# Questions on a Nanobody Facing a PIN Domain-Containing Protein

Target, a PIN domain-containing protein from Nitrospirota: MVIIDTGPIVAFFDESEPSHEICKSTLKKIKVPLLTSWPVLTESFYLLGDWRKGQSELWDFIIAGGLNVYDIPSSDFGRLRDLMEKYSDKPMDLADATLVLIAEIQKIKTVFTLDRDDFYLYRPKHFTHFNIIPG

Starting nanobody, the first baseline, numbered sequentially along the chain: QVQLAESGGGLVQPGGSLRLSCSASGGYSKIYTMGWYRQAPGKQRELVASIRLRIGPETNYADSVKGRFTISRDNVEKRVYLEMNNLKPEDTAVYYCNAEKQYRNYWGQGTQVTVSS

Backbone model:
């Protein structure tokens, strides 16, 4: 599985984004399910603003199984807090914390993000670093 | 948090030009709008120009700078620029970069622009 961040989600639908084409081509190369979180989706819908067609297309993509949303159990909320405290100088937002947590639980090394510099610094519990795409 | 760094300020003669640059780090892909505000001594901070970073570049300008200033973005280099032409003494101020991310505004430390003979 591949973990996907806000940047590529928005860039995939936003033709004006310089990264639009690289995100489209990267998505075509991914032959495994994409996994994300509700905080990432909340950010994604916010960045689409009042563009109703874009919002509808994102919903269609989710419903068709293009994005899978990981259900974080309440027993893992302590780890989310600890991650945000560990990276407070960055700082890590809740969306990034949920993606690092998912990587730890599901043992997924690969993250699809446009914020390479941020993810380059994160050290999930079981890995030395993420494998960051596109890249 | 988003960290902003301005550059390009300085001293220039009336009628001259300057180009301000603002680099952003820390979650650039999550920033909705960036822009420039300015504050002259004894005055309130005022919007100069803003540009949307997602879903095409929508721009806004203060009336006092329309036709003279141009805001632009480079989402690859994570920078926003303010091209200031036909500068006037009343443009003298500290210019601050701003980034709007959901419920938060982030600010740079400011760069001085002085328009004087």
């Amino acid at each position: 599985m591949v973990i996907i961040d806000t940047g590529p989600i928005v860039a995939f639908f936003d033709e004006s984004e310089p990264s639009h084409e690289i995100c489209k081509s990267t998505l075509k190369k991914i032959k495994v399910p994409l996994l994300t979180s509700w905080p990432v989706l909340t950010e994604s819908f916010y960045l689409l603003g009042d563009w109703r067609k874009g919002q509808s297309e994102l919903w269609d993509f989710i419903i068709a199984g293009g994005l899978n949303v990981y259900d974080i159990p309440s027993s893992d909320f302590g780890r989310l807090r600890d991650l945000m405290e560990k990276y407070s100088d960055k700082p890590m937002d809740l969306a990034d914390a949920t993606l690092v947590l998912i990587a730890e639980i599901q043992k997924i090394k690969t993250v699809f993000t446009l914020d390479r510099d941020d993810f380059y610094l994160y050290r999930p519990k079981h890995f030395t670093h993420f494998n960051i795409i596109p890249g | 948090q988003v960290q902003l760094a301005e550059s390009g300020g300085g001293l220039v003669q009336p009628g001259g030009s300057l180009r301000l640059s603002c680099s952003a780090s820390g979650g650039y892909s999550k920033i909705y709008t960036m822009g420039w505000y300015r504050q002259a001594p004894g005055k309130q901070r005022e919007l100069v120009a803003s540009i949307r970073l997602r879903i095409g570049p929508e721009t806004n300008y203060a009336d006092s700078v329309k036709g003279r200033f141009t805001i632009s973005r480079d989402n690859v280099e994570k920078r926003v620029y303010l091209e200031m032409n036909n500068l006037k003494p009343e443009d003298t101020a500290v210019y601050y970069c701003n980034a709007e991310k959901q419920y938060r505004n982030y600010w740079g430390q400011g760069t001085q622009v002085t328009v004087s003979s």

Every structure and every binding outcome discussed here is the output of a structure prediction model; nothing was measured in the laboratory.

## CDR1, beside the target's Asp115 to Asp118

Tyr28 sits in CDR1 of the nanobody, where its large aromatic side chain only grazes the target's Asp115. The mutation Y28D puts a short, negatively charged side chain there instead. Is Y28D predicted to render the binder less effective at binding the target?

Yes, less effective, and by a large margin in the prediction. The model finds no placement for this mutant that can be trusted, so there are no new contacts to read. A likely reason is charge: Asp28 would bring a negative group towards an aspartate of the target. The baseline stays as it was.

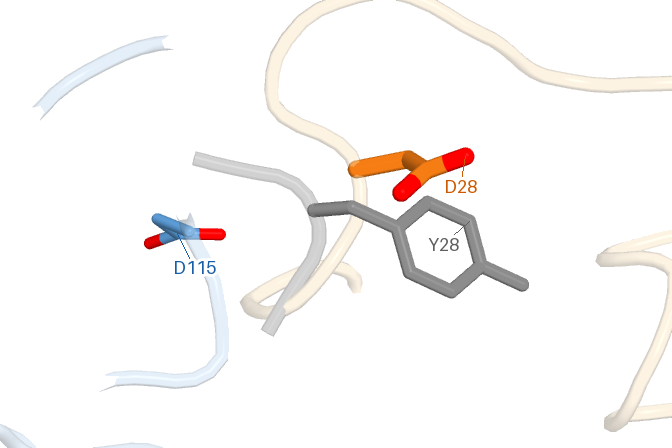
Close-up of Y28D with the target's Asp115 in blue, the old side chain in gray and the new one in orange. Only one of the repeated predictions is pictured each time, with dashes for its possible hydrogen bonds; the description keeps to bonds found in a majority of the models.

Gly26, also in CDR1, has no side chain and makes only slight contact with the target's Asp118. The mutation G26D adds an acidic side chain at this spot. Can you tell me, please, whether binding to the target is predicted to get worse or better with the G26D variant?

Worse, most likely; the predicted drop is plain. Asp26 now lies close to the target's Asp117, and two negative charges side by side probably repel each other. Three backbone hydrogen bonds disappear from the model as well: Gly27 to Asp118, Gly56 to Ser16 and Gln102 to Tyr46. The baseline keeps Gly26.

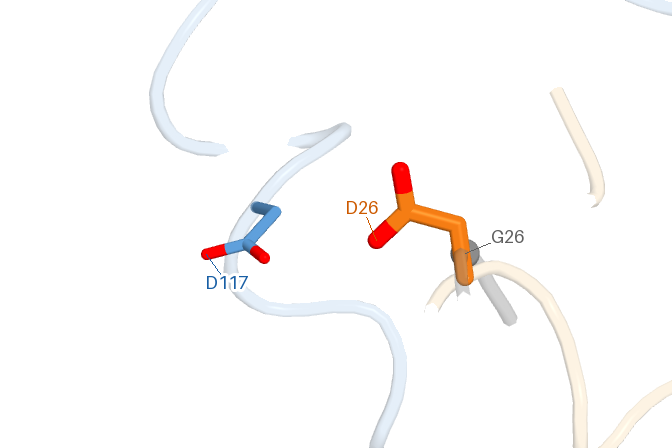
Close-up of G26D, the old binder laid onto the new pose, with the target's Asp117.

Ser29 is a small polar CDR1 residue that hydrogen-bonds to the target's Asp115 twice over, through its backbone and through its side chain. The mutation S29F swaps it for a bulky, nonpolar aromatic. Gain, loss or no change in predicted binding from S29F?

Loss, and a large one by the model's reckoning. No dependable pose comes out for the mutant. Phenylalanine has no polar group on its side chain, so it cannot replace serine's side-chain hydrogen bond to Asp115, and its size may also be a problem in this spot. The baseline is still the starting design.

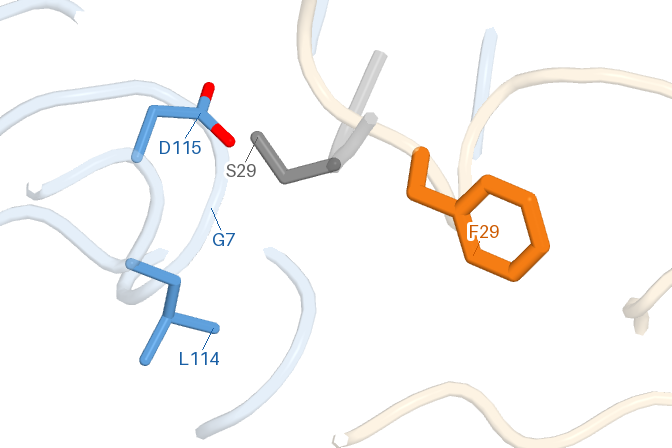
Close-up of S29F, the variant laid onto the earlier design's pose, with the target's Gly7, Leu114 and Asp115.

## CDR2, over the loop and helix around Ser16 and Leu47

Ile55 in CDR2 nestles against the target's Asp14, Leu48 and Trp51, and its backbone hydrogen-bonds to Asp14. The mutation I55Y replaces this mid-sized nonpolar side chain with a larger aromatic one that carries a hydroxyl. Does the model expect I55Y to render the binder less effective at binding the target?

Yes, far less effective, as predicted. The mutant has no pose firm enough to interpret. Since isoleucine touches the target on several sides, the extra bulk of tyrosine may simply not fit, though without a reliable pose this remains a guess. Ile55 stays in the baseline.

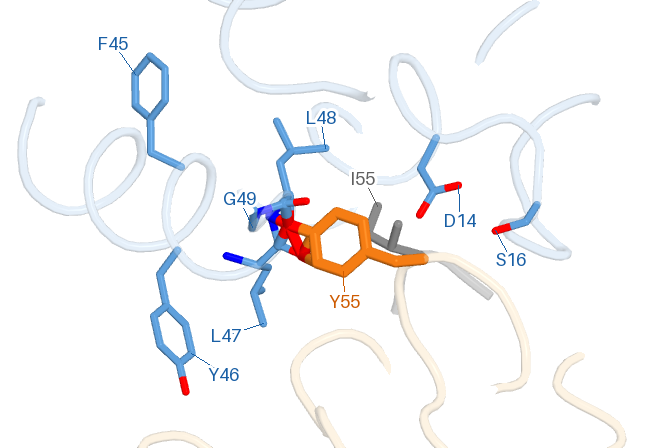
Close-up of I55Y with the target's Asp14, Ser16, Phe45, Tyr46, Leu47, Leu48 and Gly49.

Next to it, Arg54 forms a salt bridge with the target's Glu17 and lies against Leu47. The mutation R54N offers a shorter side chain that is polar but uncharged. Can you tell me, please, whether predicted binding to the target gets worse or better with the R54N variant?

Worse, most likely, and the predicted fall is large. Again the model gives no trustworthy arrangement. Asparagine has no positive charge with which to pair with Glu17, which is the simplest explanation. Arg54 remains in the baseline.

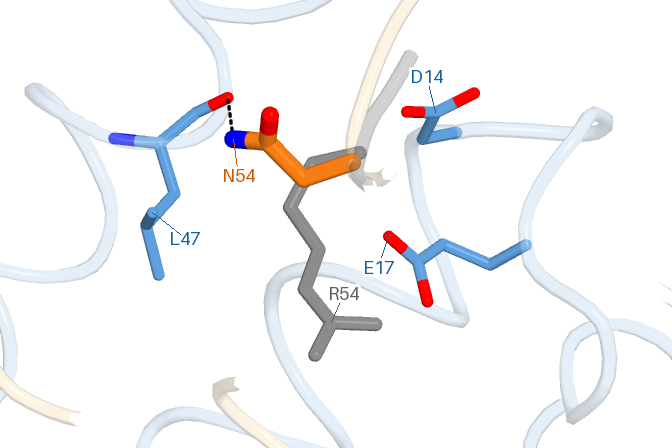
Close-up of R54N with the target's Asp14, Glu17 and Leu47.

Gly56, one step further along CDR2, touches the target only through a backbone hydrogen bond to Ser16. The mutation G56K gives this position a long, positively charged side chain. Gain, loss or no change in predicted binding from G56K?

Gain, a plain one in the prediction, and the mutant becomes the new baseline. Yet Lys56 itself settles into no lasting contact with the target. The changes are at its neighbors: the side chain of Arg52 now hydrogen-bonds to the backbone of Leu47 and Leu48, and the backbone of Ile55 takes up a hydrogen bond to Ser16, while the one from Gln102 to Tyr46 goes. The benefit may therefore be indirect, but these contacts do not prove it.

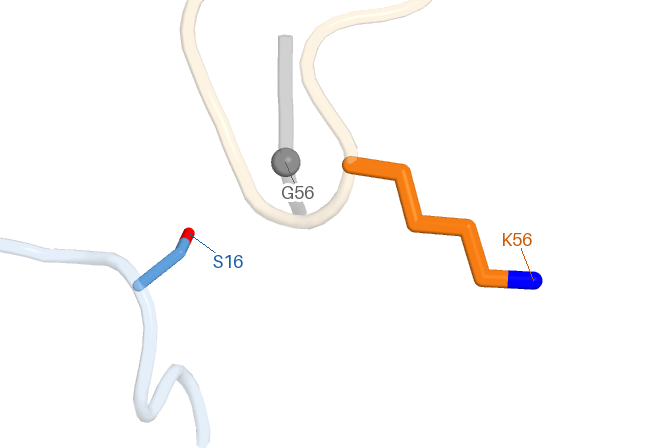
Close-up of G56K with the target's Ser16.

## CDR1 again, from Asp115 across to Tyr46

With Lys56 now in the baseline, Ser29 still makes its backbone and side-chain hydrogen bonds to the target's Asp115. The mutation S29L tries a nonpolar side chain without an aromatic ring. Is S29L predicted to render the binder less effective at binding the target?

Yes, much less effective, according to the model, which offers no pose worth reading. Leucine, like phenylalanine, is larger than serine and cannot hydrogen-bond through its side chain, so the same explanation plausibly covers both. The baseline does not move.

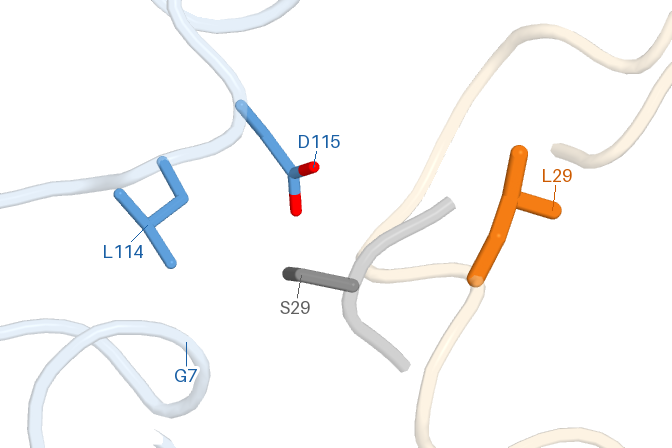
Close-up of S29L, the variant laid onto the earlier design's pose, with the target's Gly7, Leu114 and Asp115.

G26D now returns on the Lys56 baseline, where Gly26 again does little more than brush the target's Asp118. Can you tell me, please, whether binding to the target is expected to get worse or better with G26D in this new setting?

Worse, most likely, and this time by a large predicted margin. Asp26 once more sits near the target's Asp117, so repulsion between like charges remains the probable cause. Arg52 gains a salt bridge to Asp50 of the target but gives up its hydrogen bond to the backbone of Leu47, and the backbone hydrogen bonds from Gly27 to Asp118 and from Ser29 to Asp115 are gone. Gly26 stays.

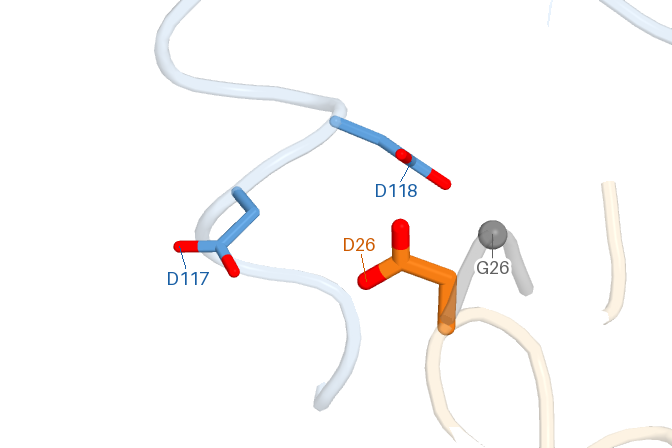
Close-up of G26D with the target's Asp117 and Asp118.

S29F also gets a second hearing on the Lys56 baseline, with Ser29 holding the target's Asp115 as before. Gain, loss or no change in predicted binding from S29F here?

Loss, again large in the prediction, and again with no pose to rely on. Lys56 does not rescue the mutation. The missing polar group and the added bulk remain the likeliest reasons, and the baseline is unchanged.

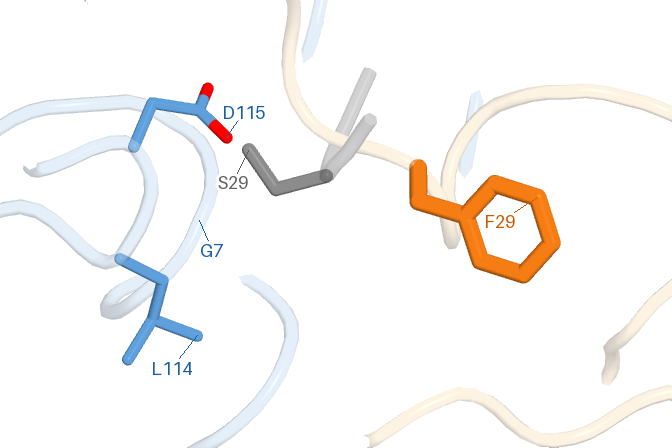
Close-up of S29F, the variant laid onto the earlier design's pose, with the target's Gly7, Leu114 and Asp115.

Tyr32, at the far end of CDR1, rests its aromatic ring against the target's Tyr46 and Leu47. The mutation Y32N puts a much smaller polar side chain in its place. Does the model expect Y32N to render the binder less effective at binding the target?

No, more effective; the predicted improvement is plain, and this mutant becomes the baseline. Asn32 still touches Tyr46. Elsewhere, Ile55 now reaches the target's Val10, and Arg73 in the framework shifts its hydrogen bond from the side chain of Ser16 to its backbone. Two hydrogen bonds vanish: Arg52 to the backbone of Leu48, and the backbone of Ile55 to Ser16. Perhaps a smaller residue at 32 lets the neighboring parts settle better, but the contacts are mixed and do not settle the matter.

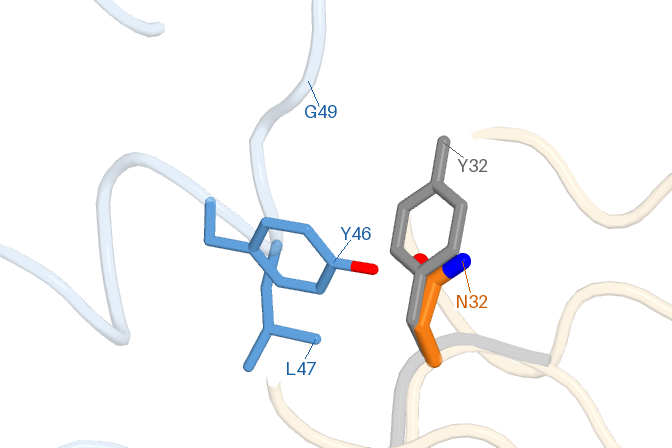
Close-up of Y32N with the target's Tyr46, Leu47 and Gly49.

## CDR2 again, in the pocket around Trp51

In the baseline with Lys56 and Asn32, Ile55 touches the target's Val10, Asp14, Leu48 and Trp51, and its backbone hydrogen-bonds to Asp14. The mutation I55T keeps a branched side chain but makes it smaller and partly polar. Can you tell me, please, whether predicted binding to the target gets worse or better with the I55T variant?

Worse, most likely, and by a wide predicted margin. Thr55 keeps the backbone hydrogen bond and still meets Leu48 and Trp51, but not Val10 or the side of Asp14. New contacts appear, including a salt bridge from Lys30 to Asp5, while the backbone hydrogen bonds of Gly27 and Ser29 to Asp118 and Asp115 are lost. The smaller nonpolar surface of threonine probably fills this pocket less well. Ile55 stays.

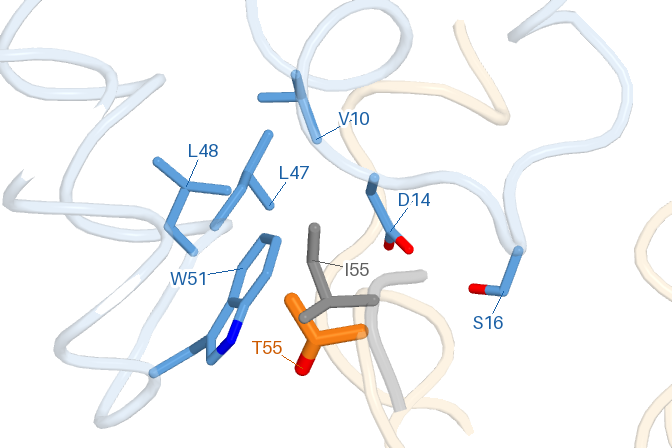
Close-up of I55T with the target's Val10, Asp14, Ser16, Leu47, Leu48 and Trp51.

The mutation I55G goes further at the same position, removing the side chain that meets Val10, Asp14, Leu48 and Trp51. Gain, loss or no change in predicted binding from I55G?

Loss, and a large one in the model. Gly55 keeps only a backbone hydrogen bond, now to the target's Glu17. Lys78 gains a salt bridge to Asp117, but Arg52, Arg73 and Asn75 lose their hydrogen bonds to the backbone of Leu47, the backbone of Ser16 and Glu17 respectively. With no side chain, glycine leaves the nonpolar contacts unmade, which likely explains the result. The baseline holds.

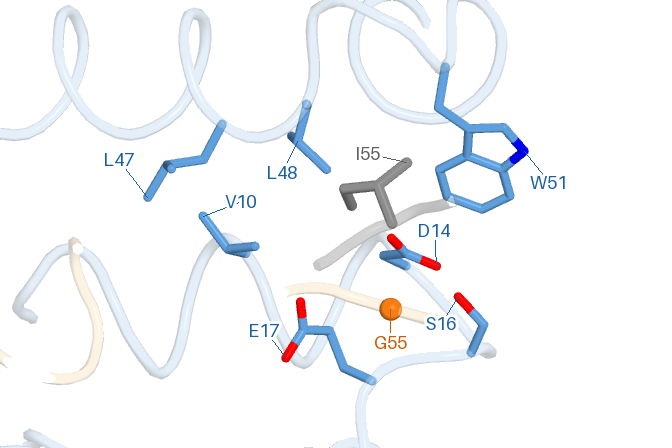
Close-up of I55G with the target's Val10, Asp14, Ser16, Glu17, Leu47, Leu48 and Trp51.

Arg54 still pairs with the target's Glu17 and lies along Leu47. The mutation R54D reverses its charge. Is R54D predicted to render the binder less effective at binding the target?

Yes, far less effective, as modelled, with no reliable pose. Aspartate cannot form the salt bridge and would probably be repelled by Glu17. As with asparagine, the positive charge is what goes missing. The baseline keeps Arg54.

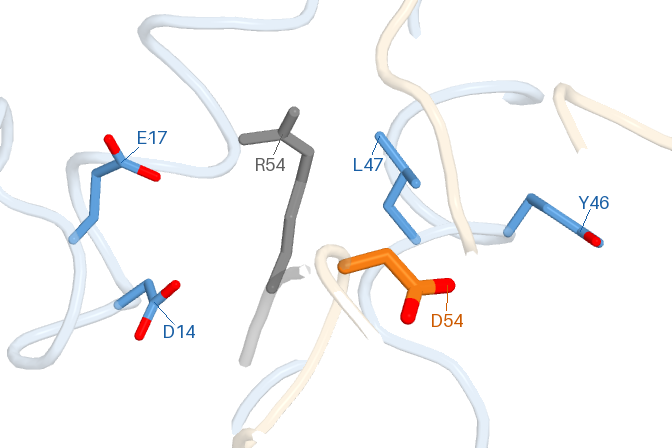
Close-up of R54D, the variant laid onto the earlier design's pose, with the target's Asp14, Glu17, Tyr46 and Leu47.

## CDR3 and CDR1, on either side of Tyr46

Tyr103 in CDR3 lies against the target's Tyr46. The mutation Y103R trades its aromatic ring for a long, positively charged side chain. Can you tell me, please, whether binding to the target is predicted to get worse or better with the Y103R variant?

Better, most likely; the predicted gain is plain, and the mutant is the new baseline. Arg103 still lies against Tyr46, whereas Lys101 loses its salt bridge with the target's Asp93. Arginine is long enough to keep the contact with Tyr46, but that shows only why little is lost. The contacts do not explain the gain itself.

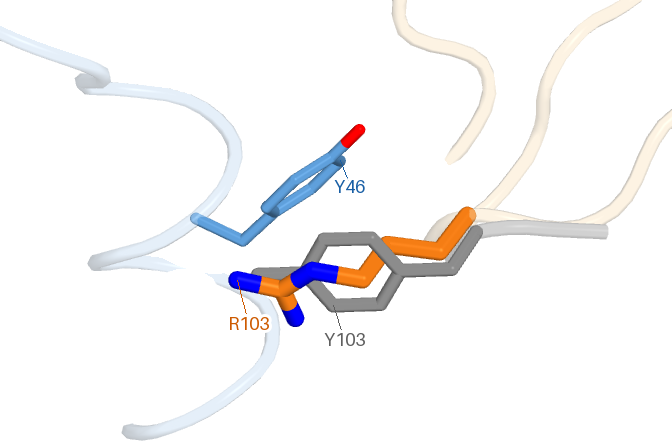
Close-up of Y103R with the target's Tyr46.

Back in CDR1, Gly27 hydrogen-bonds through its backbone to the target's Asp118. The mutation G27A adds just one methyl group. Gain, loss or no change in predicted binding from G27A?

No change to speak of, by the prediction, so the baseline keeps Gly27. Ala27 makes the same backbone hydrogen bond, as might be expected when the side chain takes no part in it. Lys101 recovers its salt bridge with Asp93 and Gln102 meets Tyr46, yet neither brings a predicted advantage.

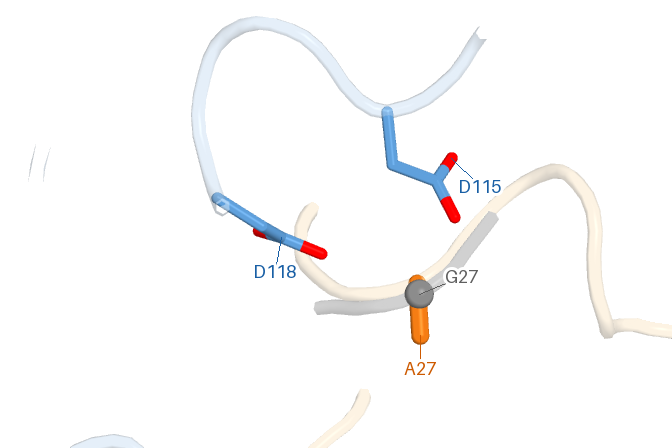
Close-up of G27A with the target's Asp115 and Asp118.

Gln102 in CDR3 rests against the target's Glu43, with other acidic residues nearby. The mutation Q102R brings in a positive charge. Does the model expect Q102R to render the binder less effective at binding the target?

Yes, far less effective, as predicted, even though Arg102 forms salt bridges with Glu43, Asp93 and Asp96. Those are the very residues that Lys30 pairs with in the baseline, and Lys30 loses its bridge to Asp93, turning up instead with one to Asp5. The backbone hydrogen bonds from Gly27 to Asp118 and from Ser29 to Asp115 also go. Competition between two positive side chains for the same acids is a reasonable inference. Gln102 stays.

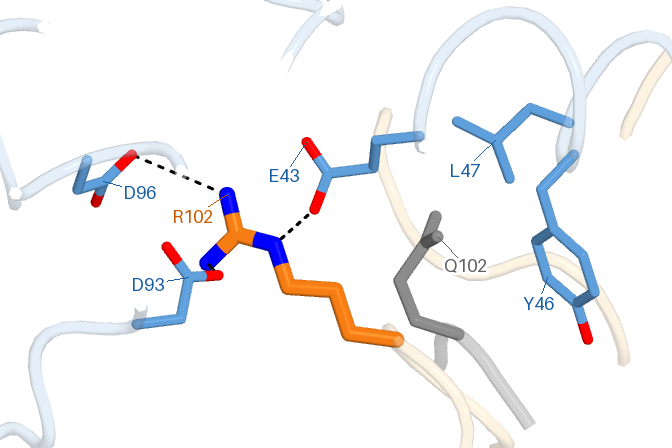
Close-up of Q102R with the target's Glu43, Tyr46, Leu47, Asp93 and Asp96.

Asn32, carried in the baseline since Y32N, touches the target's Tyr46 and Leu47. The mutation N32A cuts it down to a small nonpolar side chain. Can you tell me, please, whether predicted binding to the target gets worse or better with the N32A variant?

Most likely neither. Ala32 has only faint contact with Tyr46 and Leu47, which suggests that the polar group of asparagine matters little here. The baseline keeps Asn32.

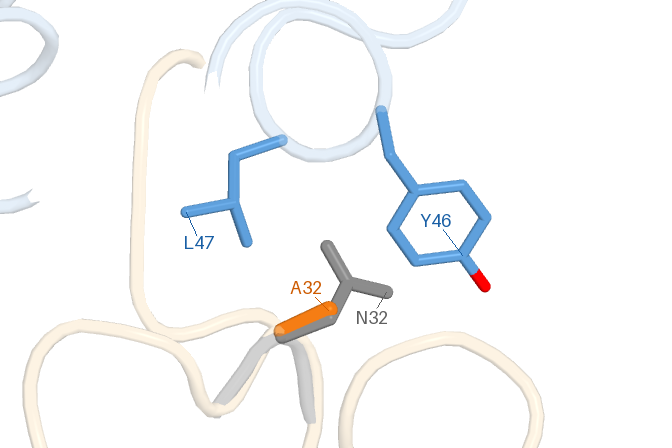
Close-up of N32A with the target's Tyr46 and Leu47.

## The whole interface: what this target wants

The best design overall is therefore the baseline carrying G56K + Y32N + Y103R, predicted to bind far better than the starting nanobody: QVQLAESGGGLVQPGGSLRLSCSASGGYSKINTMGWYRQAPGKQRELVASIRLRIKPETNYADSVKGRFTISRDNVEKRVYLEMNNLKPEDTAVYYCNAEKQRRNYWGQGTQVTVSS

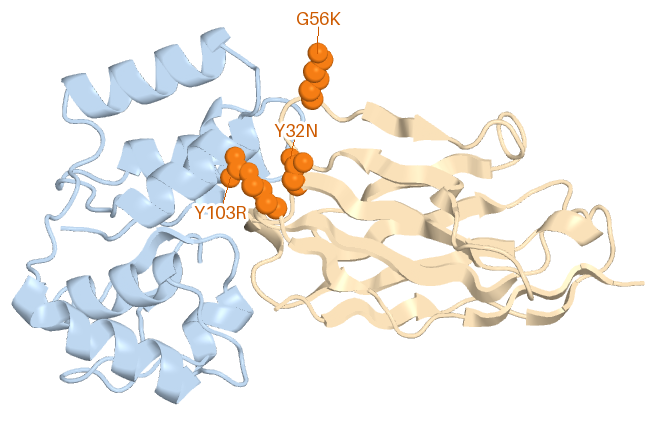
The whole final complex, with the target in pale blue, the binder in pale orange and the side chains that differ from the start as orange spheres.

The predictions favor a nanobody that holds this target at a few demanding positions. Position 55 wants isoleucine, whose nonpolar side chain fits among Val10, Asp14, Leu48 and Trp51; tyrosine, threonine and glycine all fare far worse. Position 54 wants arginine, for its charge opposite Glu17. Position 29 wants a small polar residue such as serine beside Asp115, not a bulky nonpolar one.

Near Asp115, Asp117 and Asp118, the predictions speak against new negative charge, at positions 26 and 28 alike. Position 27 needs its backbone hydrogen bond to Asp118, and either glycine or alanine supplies it.

Positive charge is not welcome everywhere. Lys30 is modelled in salt bridges with Glu43, Asp93 and Asp96, and an added arginine at 102 appears to disturb that arrangement. Lysine at 56 and arginine at 103 are favored, although their contacts do not say why. At position 32 a large aromatic is best avoided, while asparagine and alanine serve about equally well.